# Substitutions in a minibinder against a four-helix bundle copper-binding protein

The target was a four-helix bundle copper-binding protein from Bacteroidota, possibly a single domain of it.

Target sequence: MKNISQEMQSCIDSCYSAVTASRVCLDQHMREPDMKQCHKLCLDTIAIATACAGMCAAKSDYVGQVSSVCAQVCRDCADECAKFDSEVCRECARTCRECADKCEAMAA

Starting binder sequence: MTEYAEEILERYGAQFGINMKEFIKEVYKLKEENKGDDAIEKITEELAKKYSPELKPEIEIFVKTILS

Predicted structure:
Amino acid sequence: MKNISQEMQSCIDSCYSAVTASRVCLDQHMREPDMKQCHKLCLDTIAIATACAGMCAAKSDYVGQVSSVCAQVCRDCADECAKFDSEVCRECARTCRECADKCEAMAA
Amino acid sequence: MTEYAEEILERYGAQFGINMKEFIKEVYKLKEENKGDDAIEKITEELAKKYSPELKPEIEIFVKTILS
């Protein structure tokens, strides 16, 4: 992307990947009531990672703050998804952990 | 459909701007009009056209959840 560092582009890409993985996890597991916290965190991840990607792309003055929140939510989501024996949950955990790492790098 | 399932549907649908109370009514109305083995497919296609073709995968899950 023009005027976007490689590090920031990597963060943006990981945010979109976390959104996608969270949607897939919700789509497969939404009807499993024993996964209530997983559903909540996937919904939170979709909301914050979408905002984070957009603000990073725009070079917002608030990138540091939104990236910090996104990192925490994604890490919590990854930890929760890792509790379940599902290929989709494992992929969501992996993807959200990577997003958390990238967002932490963006947080000044 | 359980109260918990309806709560999750409402939250997830809201992320796409879908009023789930209305969506559920539309699903049941279309179910009365579509009795064959392909009812879920036909209902999903019609609602995806109404709301957004890009959301067809999510709409299919919503329809399946509502009619389960």

Every structure and outcome here came from computation, with no affinity measured in the laboratory.

## The binder's first and fourth helices

The first variant changed I to A at position 61, in binder helix 4. The parent sequence, at this point the starting design, had no reliable placement on the target, so I61 had no assignable partners. The substitution was expected to reduce affinity. Alanine removes most of a hydrophobic side chain, but the variant was also unplaced, and no lost contact could be blamed.

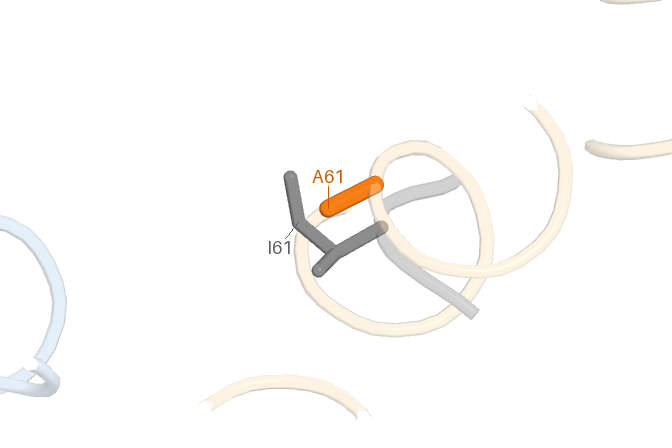
I to A at position 61, with the old binder laid onto the new pose and no target residue near enough to draw; close-ups show old side chains in gray, new ones in orange and target residues in blue. Dashes in these pictures mark polar contacts in a single prediction; the discussion ignores those that don't recur across predictions.

Three substitutions in helix 1 came next: Y to Q at position 4, R to L at position 11 and F to E at position 16. None of the old residues had known contacts. This variant was a poorer predicted binder. It gave up two aromatic rings and lowered the net charge, but its docking stayed uncertain and the effects could not be separated.

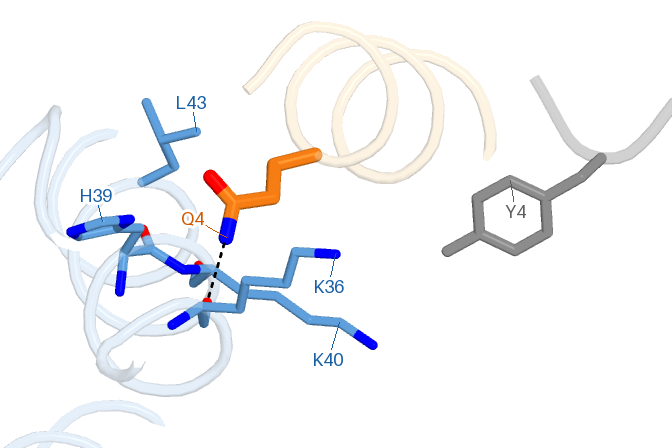
Y to Q at position 4 near target K36, H39, K40 and L43, with the old binder laid onto the new pose.

R to Y at position 11, tried alone, replaced a positive residue of unknown partners with an aromatic one. It was predicted to diminish binding. No dependable pose emerged, so removing this charge was not enough to settle the complex.

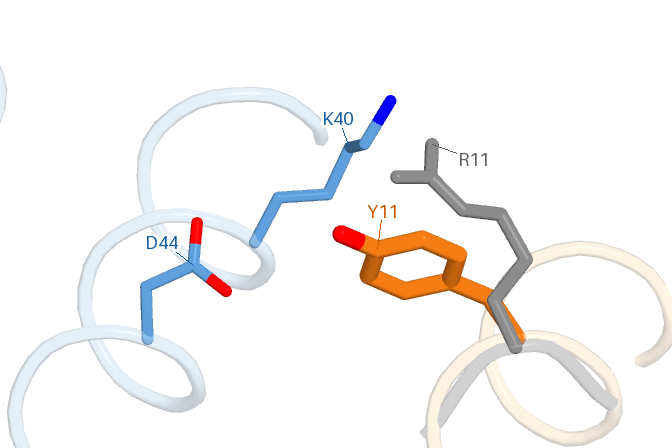
R to Y at position 11 near target K40 and D44, with the old binder laid onto the new pose.

The neighboring tyrosine, likewise without defined contacts, was changed from Y to V at position 12. That was expected to hurt binding. Valine offers less surface and suits helices less well, although the uncertain structure could not show whether either mattered.

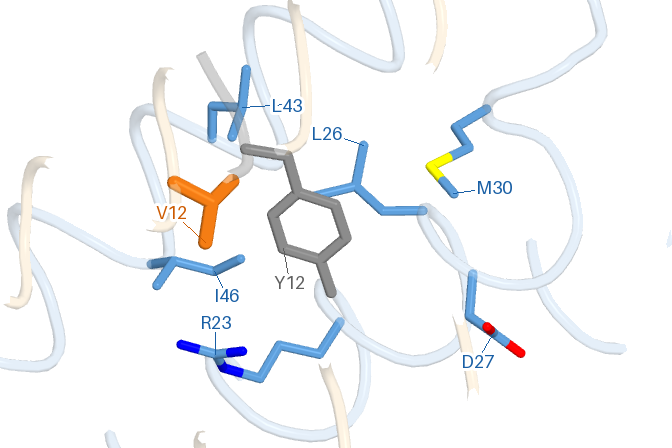
Y to V at position 12 with target R23, L26, D27, M30, L43 and I46.

One helical turn along, Q to K at position 15 put a positive charge in place of a neutral amide with no established partner. A poorer predicted binder resulted. It too lacked a trustworthy pose, leaving the cause open.

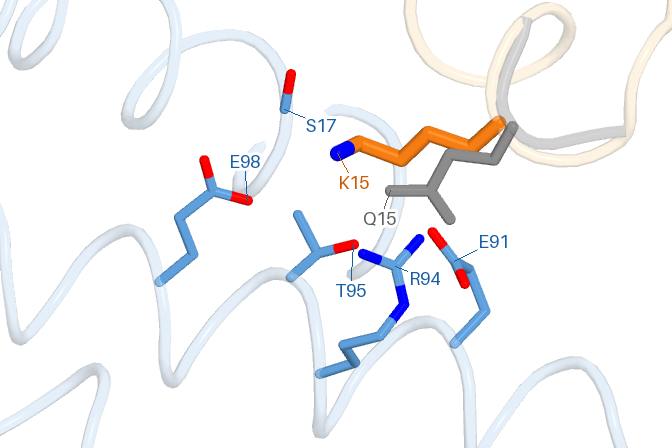
Q to K at position 15 near target S17, E91, R94, T95 and E98, with the old binder laid onto the new pose.

Another variant combined I to F at position 8, Y to F at position 12 and I to F at position 61, all sites without assigned contacts. The set was expected to reduce affinity. Phenylalanine can bury a broad surface where there is room for it, but these rings produced no convincing interface.

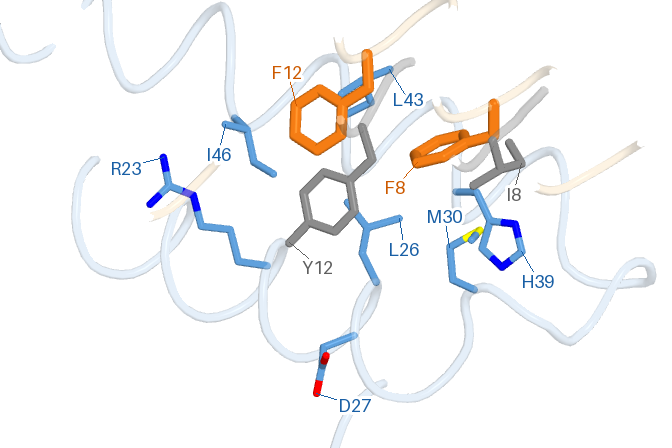
Y to F at position 12 and I to F at position 8 with target R23, L26, D27, M30, H39, L43 and I46.

## Helix 4 and its companion sites

Toward the binder's C terminus, E to L at position 58 was joined by F to Y at position 62 and S to T at position 68. What the old residues touched was unknown. Together these were predicted to diminish binding. The loss of an acid was the largest chemical change, but with docking unresolved it could not be singled out.

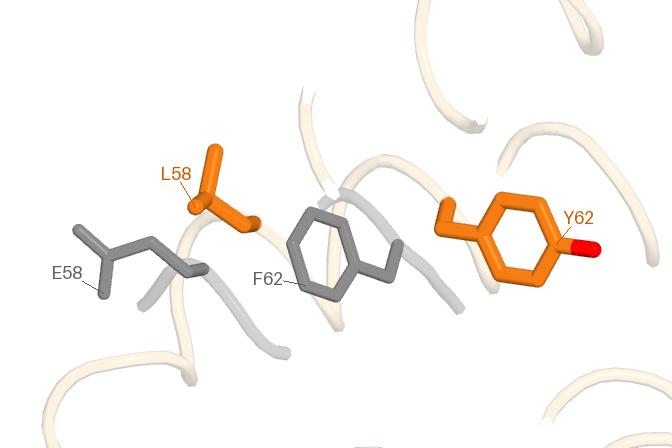
E to L at position 58 and F to Y at position 62, with the old binder laid onto the new pose and no target residue within drawing range.

Y to I at position 4, E to G at position 58 and F to Y at position 62 again altered residues with no defined partners. This combination was also a poorer predicted binder, and it remained unplaced. Glycine tends to loosen helices, which was only one possible cause.

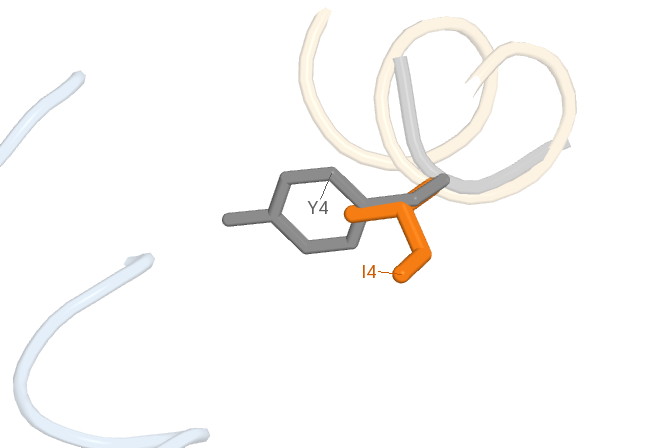
Y to I at position 4, with the old binder laid onto the new pose and no target residue close enough to show.

I to E at position 61 exchanged a hydrocarbon side chain, its contacts still undetermined, for an acid. Affinity was expected to fall. No reliable pose appeared to explain why, though both single substitutions here had now fared worse than isoleucine.

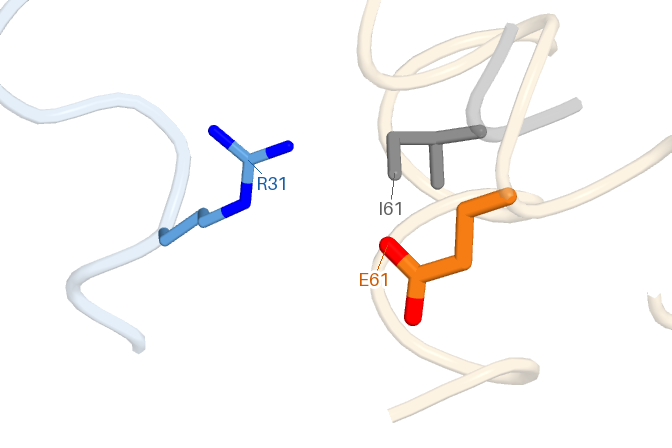
I to E at position 61 near target R31, with the old binder laid onto the new pose.

The next variant carried Q to K at position 15, I to M at position 61 and F to A at position 62, none with established contacts in the parent sequence. It was expected to hurt binding and found no secure placement. K15 had already been unfavorable alone, but the helix 4 substitutions could also have contributed.

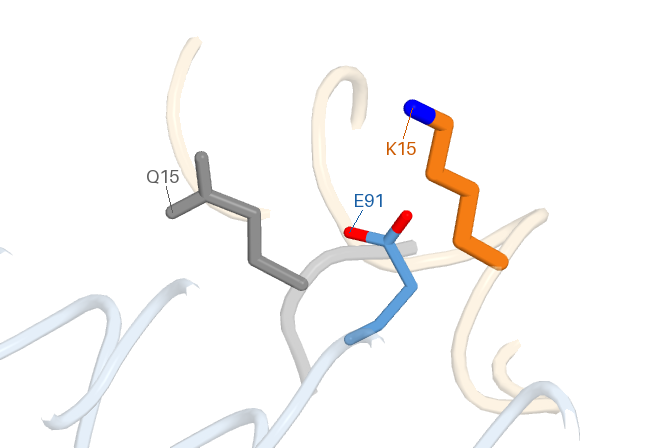
Q to K at position 15 near target E91, with the old binder laid onto the new pose.

E to D at position 58 shortened an acidic side chain of unknown partners by one methylene group. This was predicted to boost binding greatly, and the variant became the parent sequence. The binder now had a well-defined pose, in which its D58 formed a salt bridge with target R23. Since glutamate carries the same charge, geometry probably made the difference: the shorter, less flexible aspartate may have held its carboxylate where the arginine could meet it.

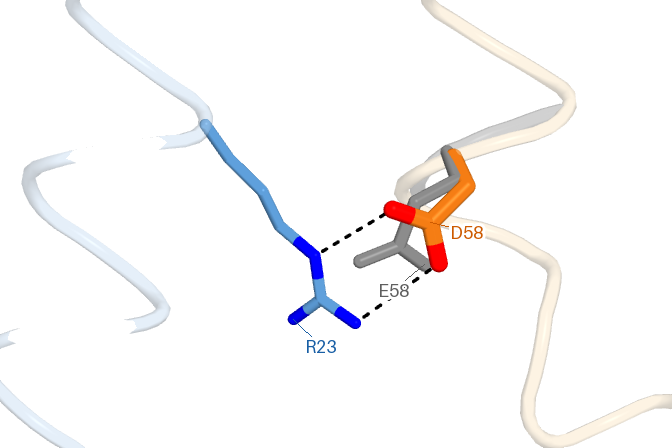
E to D at position 58 beside target R23, with the old binder laid onto the new pose.

## Helix 1, the termini and the target surface from R23 to A47

On the D58 parent sequence, Y to L at position 4 was combined with Y to V at position 12 and T to E at position 65. Binder Y4 had rested against target E32, P33, K36 and H39, hydrogen bonding to that histidine. Binder Y12 had covered target L26, M30, L43 and I46, and binder T65 had made a backbone-mediated hydrogen bond with target R31.

The variant was a far poorer predicted binder, and the pose became uncertain again. Leucine cannot supply tyrosine's hydrogen bond, and valine was probably too small to cover the hydrophobic patch. Any of the three substitutions could have contributed.

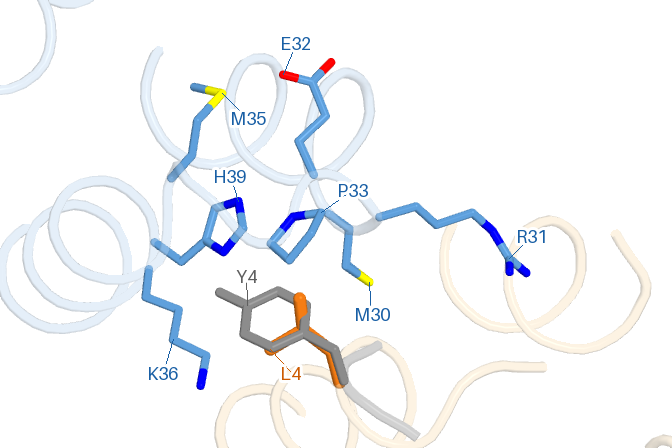
Y to L at position 4 with target M30, R31, E32, P33, M35, K36 and H39.

T to S at position 2, Q to R at position 15 and S to G at position 52 followed. Binder T2 had grazed target R31, and binder S52 had no lasting contact. Binder Q15 had lain against target L43 and hydrogen bonded to its backbone.

A sharp drop in affinity was expected. The binder's S2 and G52 made no persistent contacts, while its R15 lay along target L43, D44 and A47 and formed a salt bridge with D44. However, the backbone hydrogen bond disappeared, and binder Y12 lost touch with target M30. The new charge pair apparently did not compensate for these losses, or for any flexibility added by glycine.

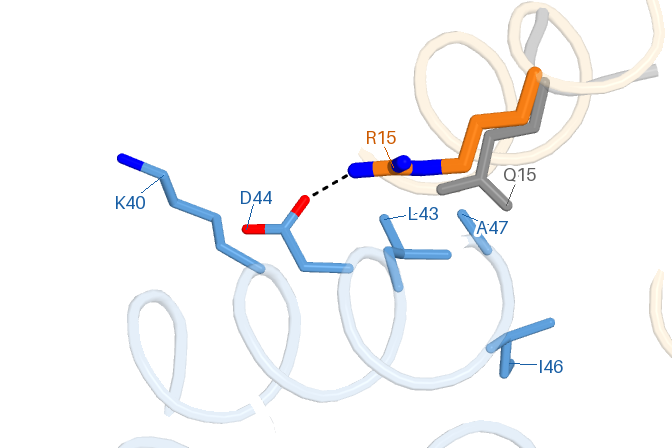
Q to R at position 15 with target K40, L43, D44, I46 and A47.

At the N terminus, M to W at position 1 enlarged a residue that had only brushed target R31. The substitution was predicted to diminish binding. Tryptophan made similarly marginal contact, while binder Y12 again parted from target M30. The large ring thus seemed to gain nothing at this edge and may have shifted the packing farther in.

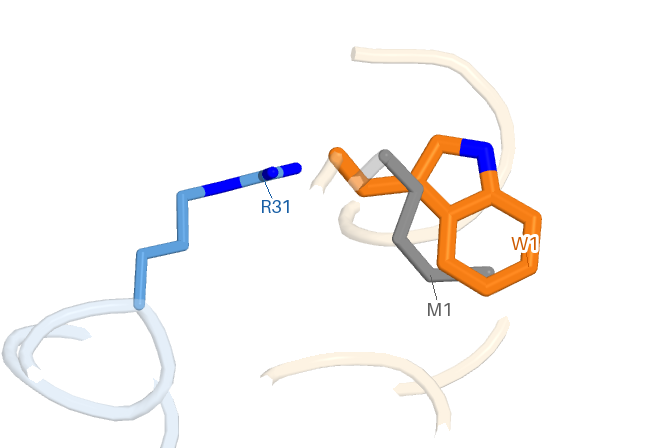
M to W at position 1 near target R31.

The next substitutions were R to L at position 11, Y to W at position 12 and Y to K at position 28. Binder R11 had sat near the like charges of target K36 and K40. Binder Y12 had covered target L26, M30, L43 and I46, whereas binder Y28, in helix 2, had no regular contact.

This combination was expected to enhance affinity, and all three substitutions joined D58 in the parent sequence. Binder L11 now leaned on target L43, and binder W12 spanned target R23, L26, L43 and I46. Binder K28 stayed out of contact. Target M30, released by position 12, was taken up by binder Y4 and T65, and binder D58 added packing to its salt bridge with target R23. In exchange, binder Q15 lost its packing on target L43, and target R31 lost its backbone-mediated hydrogen bond with binder T65 and its hydrogen bond with binder S68.

Relief of charge repulsion and a broader ring on the hydrophobic patch were plausible reasons for the gain, though no substitution was isolated. L11 had appeared in an unfavorable variant before D58 was present, so its value may have depended on the surrounding sequence.

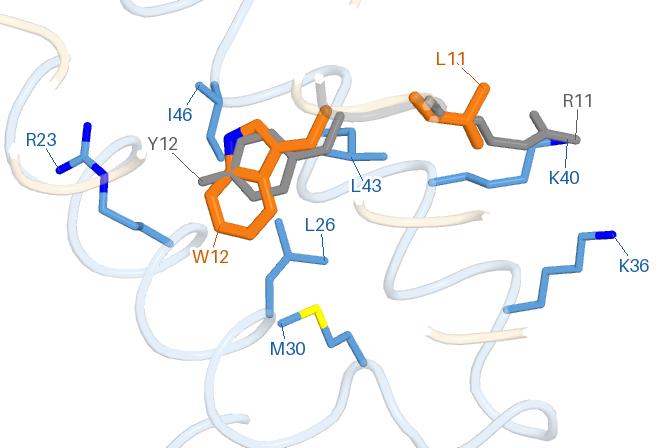
Y to W at position 12 and R to L at position 11 with target R23, L26, M30, K36, K40, L43 and I46.

## Contacts around target R23, M30, K36 and L43

Y to D at position 4, I to L at position 8 and P to E at position 57 were then tried together. Binder Y4 had contacted target M30, E32, P33, K36 and H39, with a hydrogen bond to H39. Binder I8 had nestled against target M30 and H39, and binder P57 against target R23.

These substitutions were expected to hurt binding severely. Binder D4 only skimmed target M30 and P33. Binder L8 extended its contacts to target L26 and L43, and binder E57 added a salt bridge with target R23. Elsewhere, the binder's A5 met target M30, its Q15 regained packing on target L43, and its S68 replaced T65 in hydrogen bonding to target R31, but its L11 left target L43. Losing the tyrosine probably outweighed the additions, consistent with the poor showing of every variant that replaced Y4, although none changed it alone.

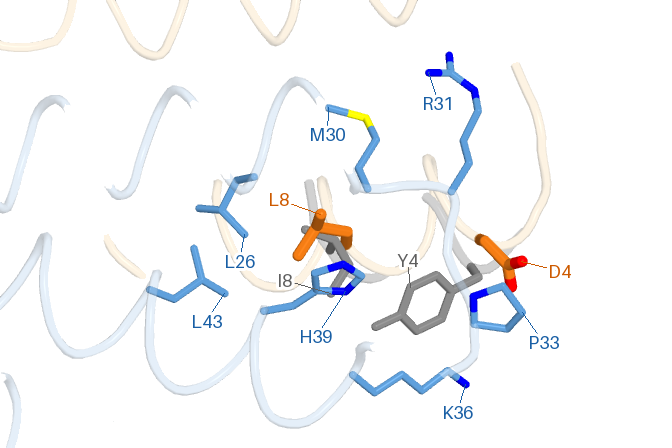
Y to D at position 4 and I to L at position 8 with target L26, M30, R31, P33, K36, H39 and L43.

Another variant brought together I to S at position 8, W to Y at position 12 and D to W at position 58. Binder I8 had touched target M30 and H39, binder W12 had spanned target R23, L26, L43 and I46, and binder D58 had paired with target R23.

Predicted binding diminished steeply, and the complex no longer had a credible pose. Tyrosine at position 12 had supported a defined interface before. Suspicion therefore fell more on the bulky, uncharged W58, which could not form the salt bridge, and the small, polar S8, which offered little hydrophobic surface.

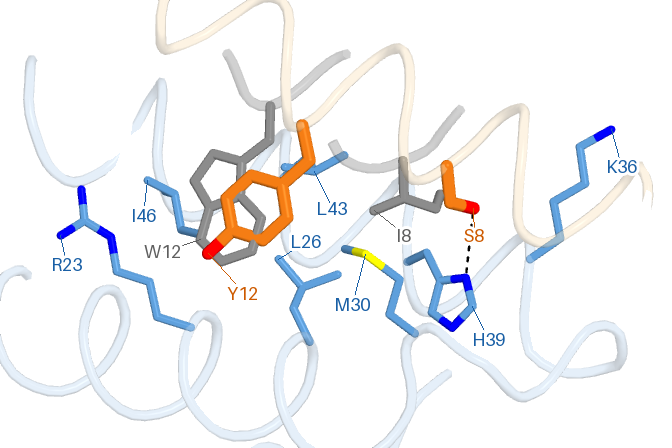
W to Y at position 12 and I to S at position 8 with target R23, L26, M30, K36, H39, L43 and I46.

Within helix 1, A to S at position 5 accompanied E to D at position 7 and Q to M at position 15. Binder A5 had lightly touched target M30 and R31, binder E7 had formed a salt bridge with target K36, and binder Q15 had hydrogen bonded to the backbone of target L43.

The result was a much poorer predicted binder. The binder's S5 kept the faint contacts, but its D7 had no stable partner and its Y4 lost contact with target E32. Binder M15 lay against target L43, I46 and A47 without the hydrogen bond. The missing polar interactions were the likely cost. Aspartate had suited position 58, yet here it was apparently too short to reach the lysine.

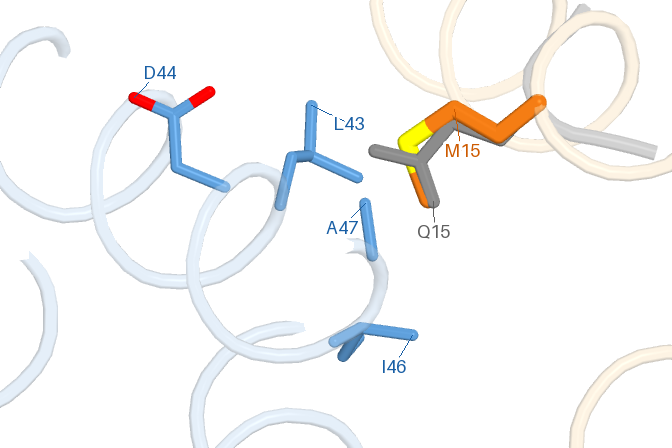
Q to M at position 15 with target L43, D44, I46 and A47.

## The assembled interface

The best design carried E to D at position 58, R to L at position 11, Y to W at position 12 and Y to K at position 28. It was a far better predicted binder than the starting design, with a confidently modelled interface.

Final binder sequence: MTEYAEEILELWGAQFGINMKEFIKEVKKLKEENKGDDAIEKITEELAKKYSPELKPDIEIFVKTILS

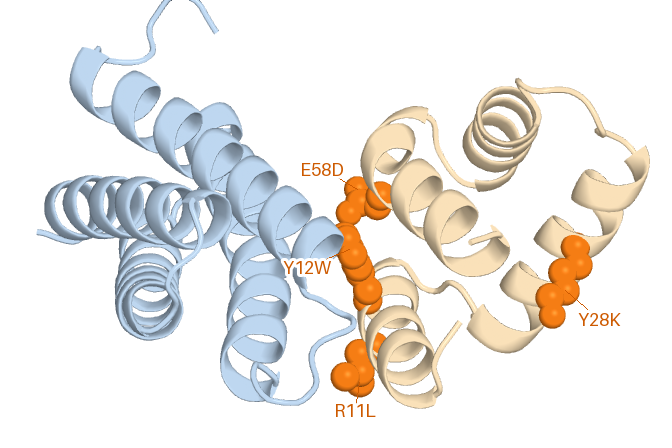
The whole final complex, with the target in pale blue, the binder in pale orange and side chains differing from the start as orange spheres.

On helix 1, the predictions favored hydrophobic cover for the target's nonpolar patch: binder W12 over target L26, L43 and I46, binder L11 on target L43, and binder I8 and L9 at target M30. Around this, they favored a tyrosine at binder position 4 to lie along the target's M30 to P33 loop and hydrogen bond to target H39. They also favored a glutamate at binder position 7, long enough to reach target K36, and a glutamine at binder position 15 to bond with the target L43 backbone.

On helix 4, the clearest preference was for a short acid at binder position 58 opposite target R23. Binder P57 and I61 also packed against that arginine, binder K64 formed a salt bridge with target D27, and binder T65 touched target M30 while hydrogen bonding to target R31.

The predictions disfavored shrinking the aromatic residues at binder positions 4 and 12, replacing I61 or adding bulk at position 1. A positive charge beside target K36 and K40 also appeared unhelpful. Most of these preferences were inferred from grouped substitutions, but a pattern recurred: variants that gained a salt bridge or extra packing while giving up the interactions of binder Y4 or Q15 were expected to bind much more weakly.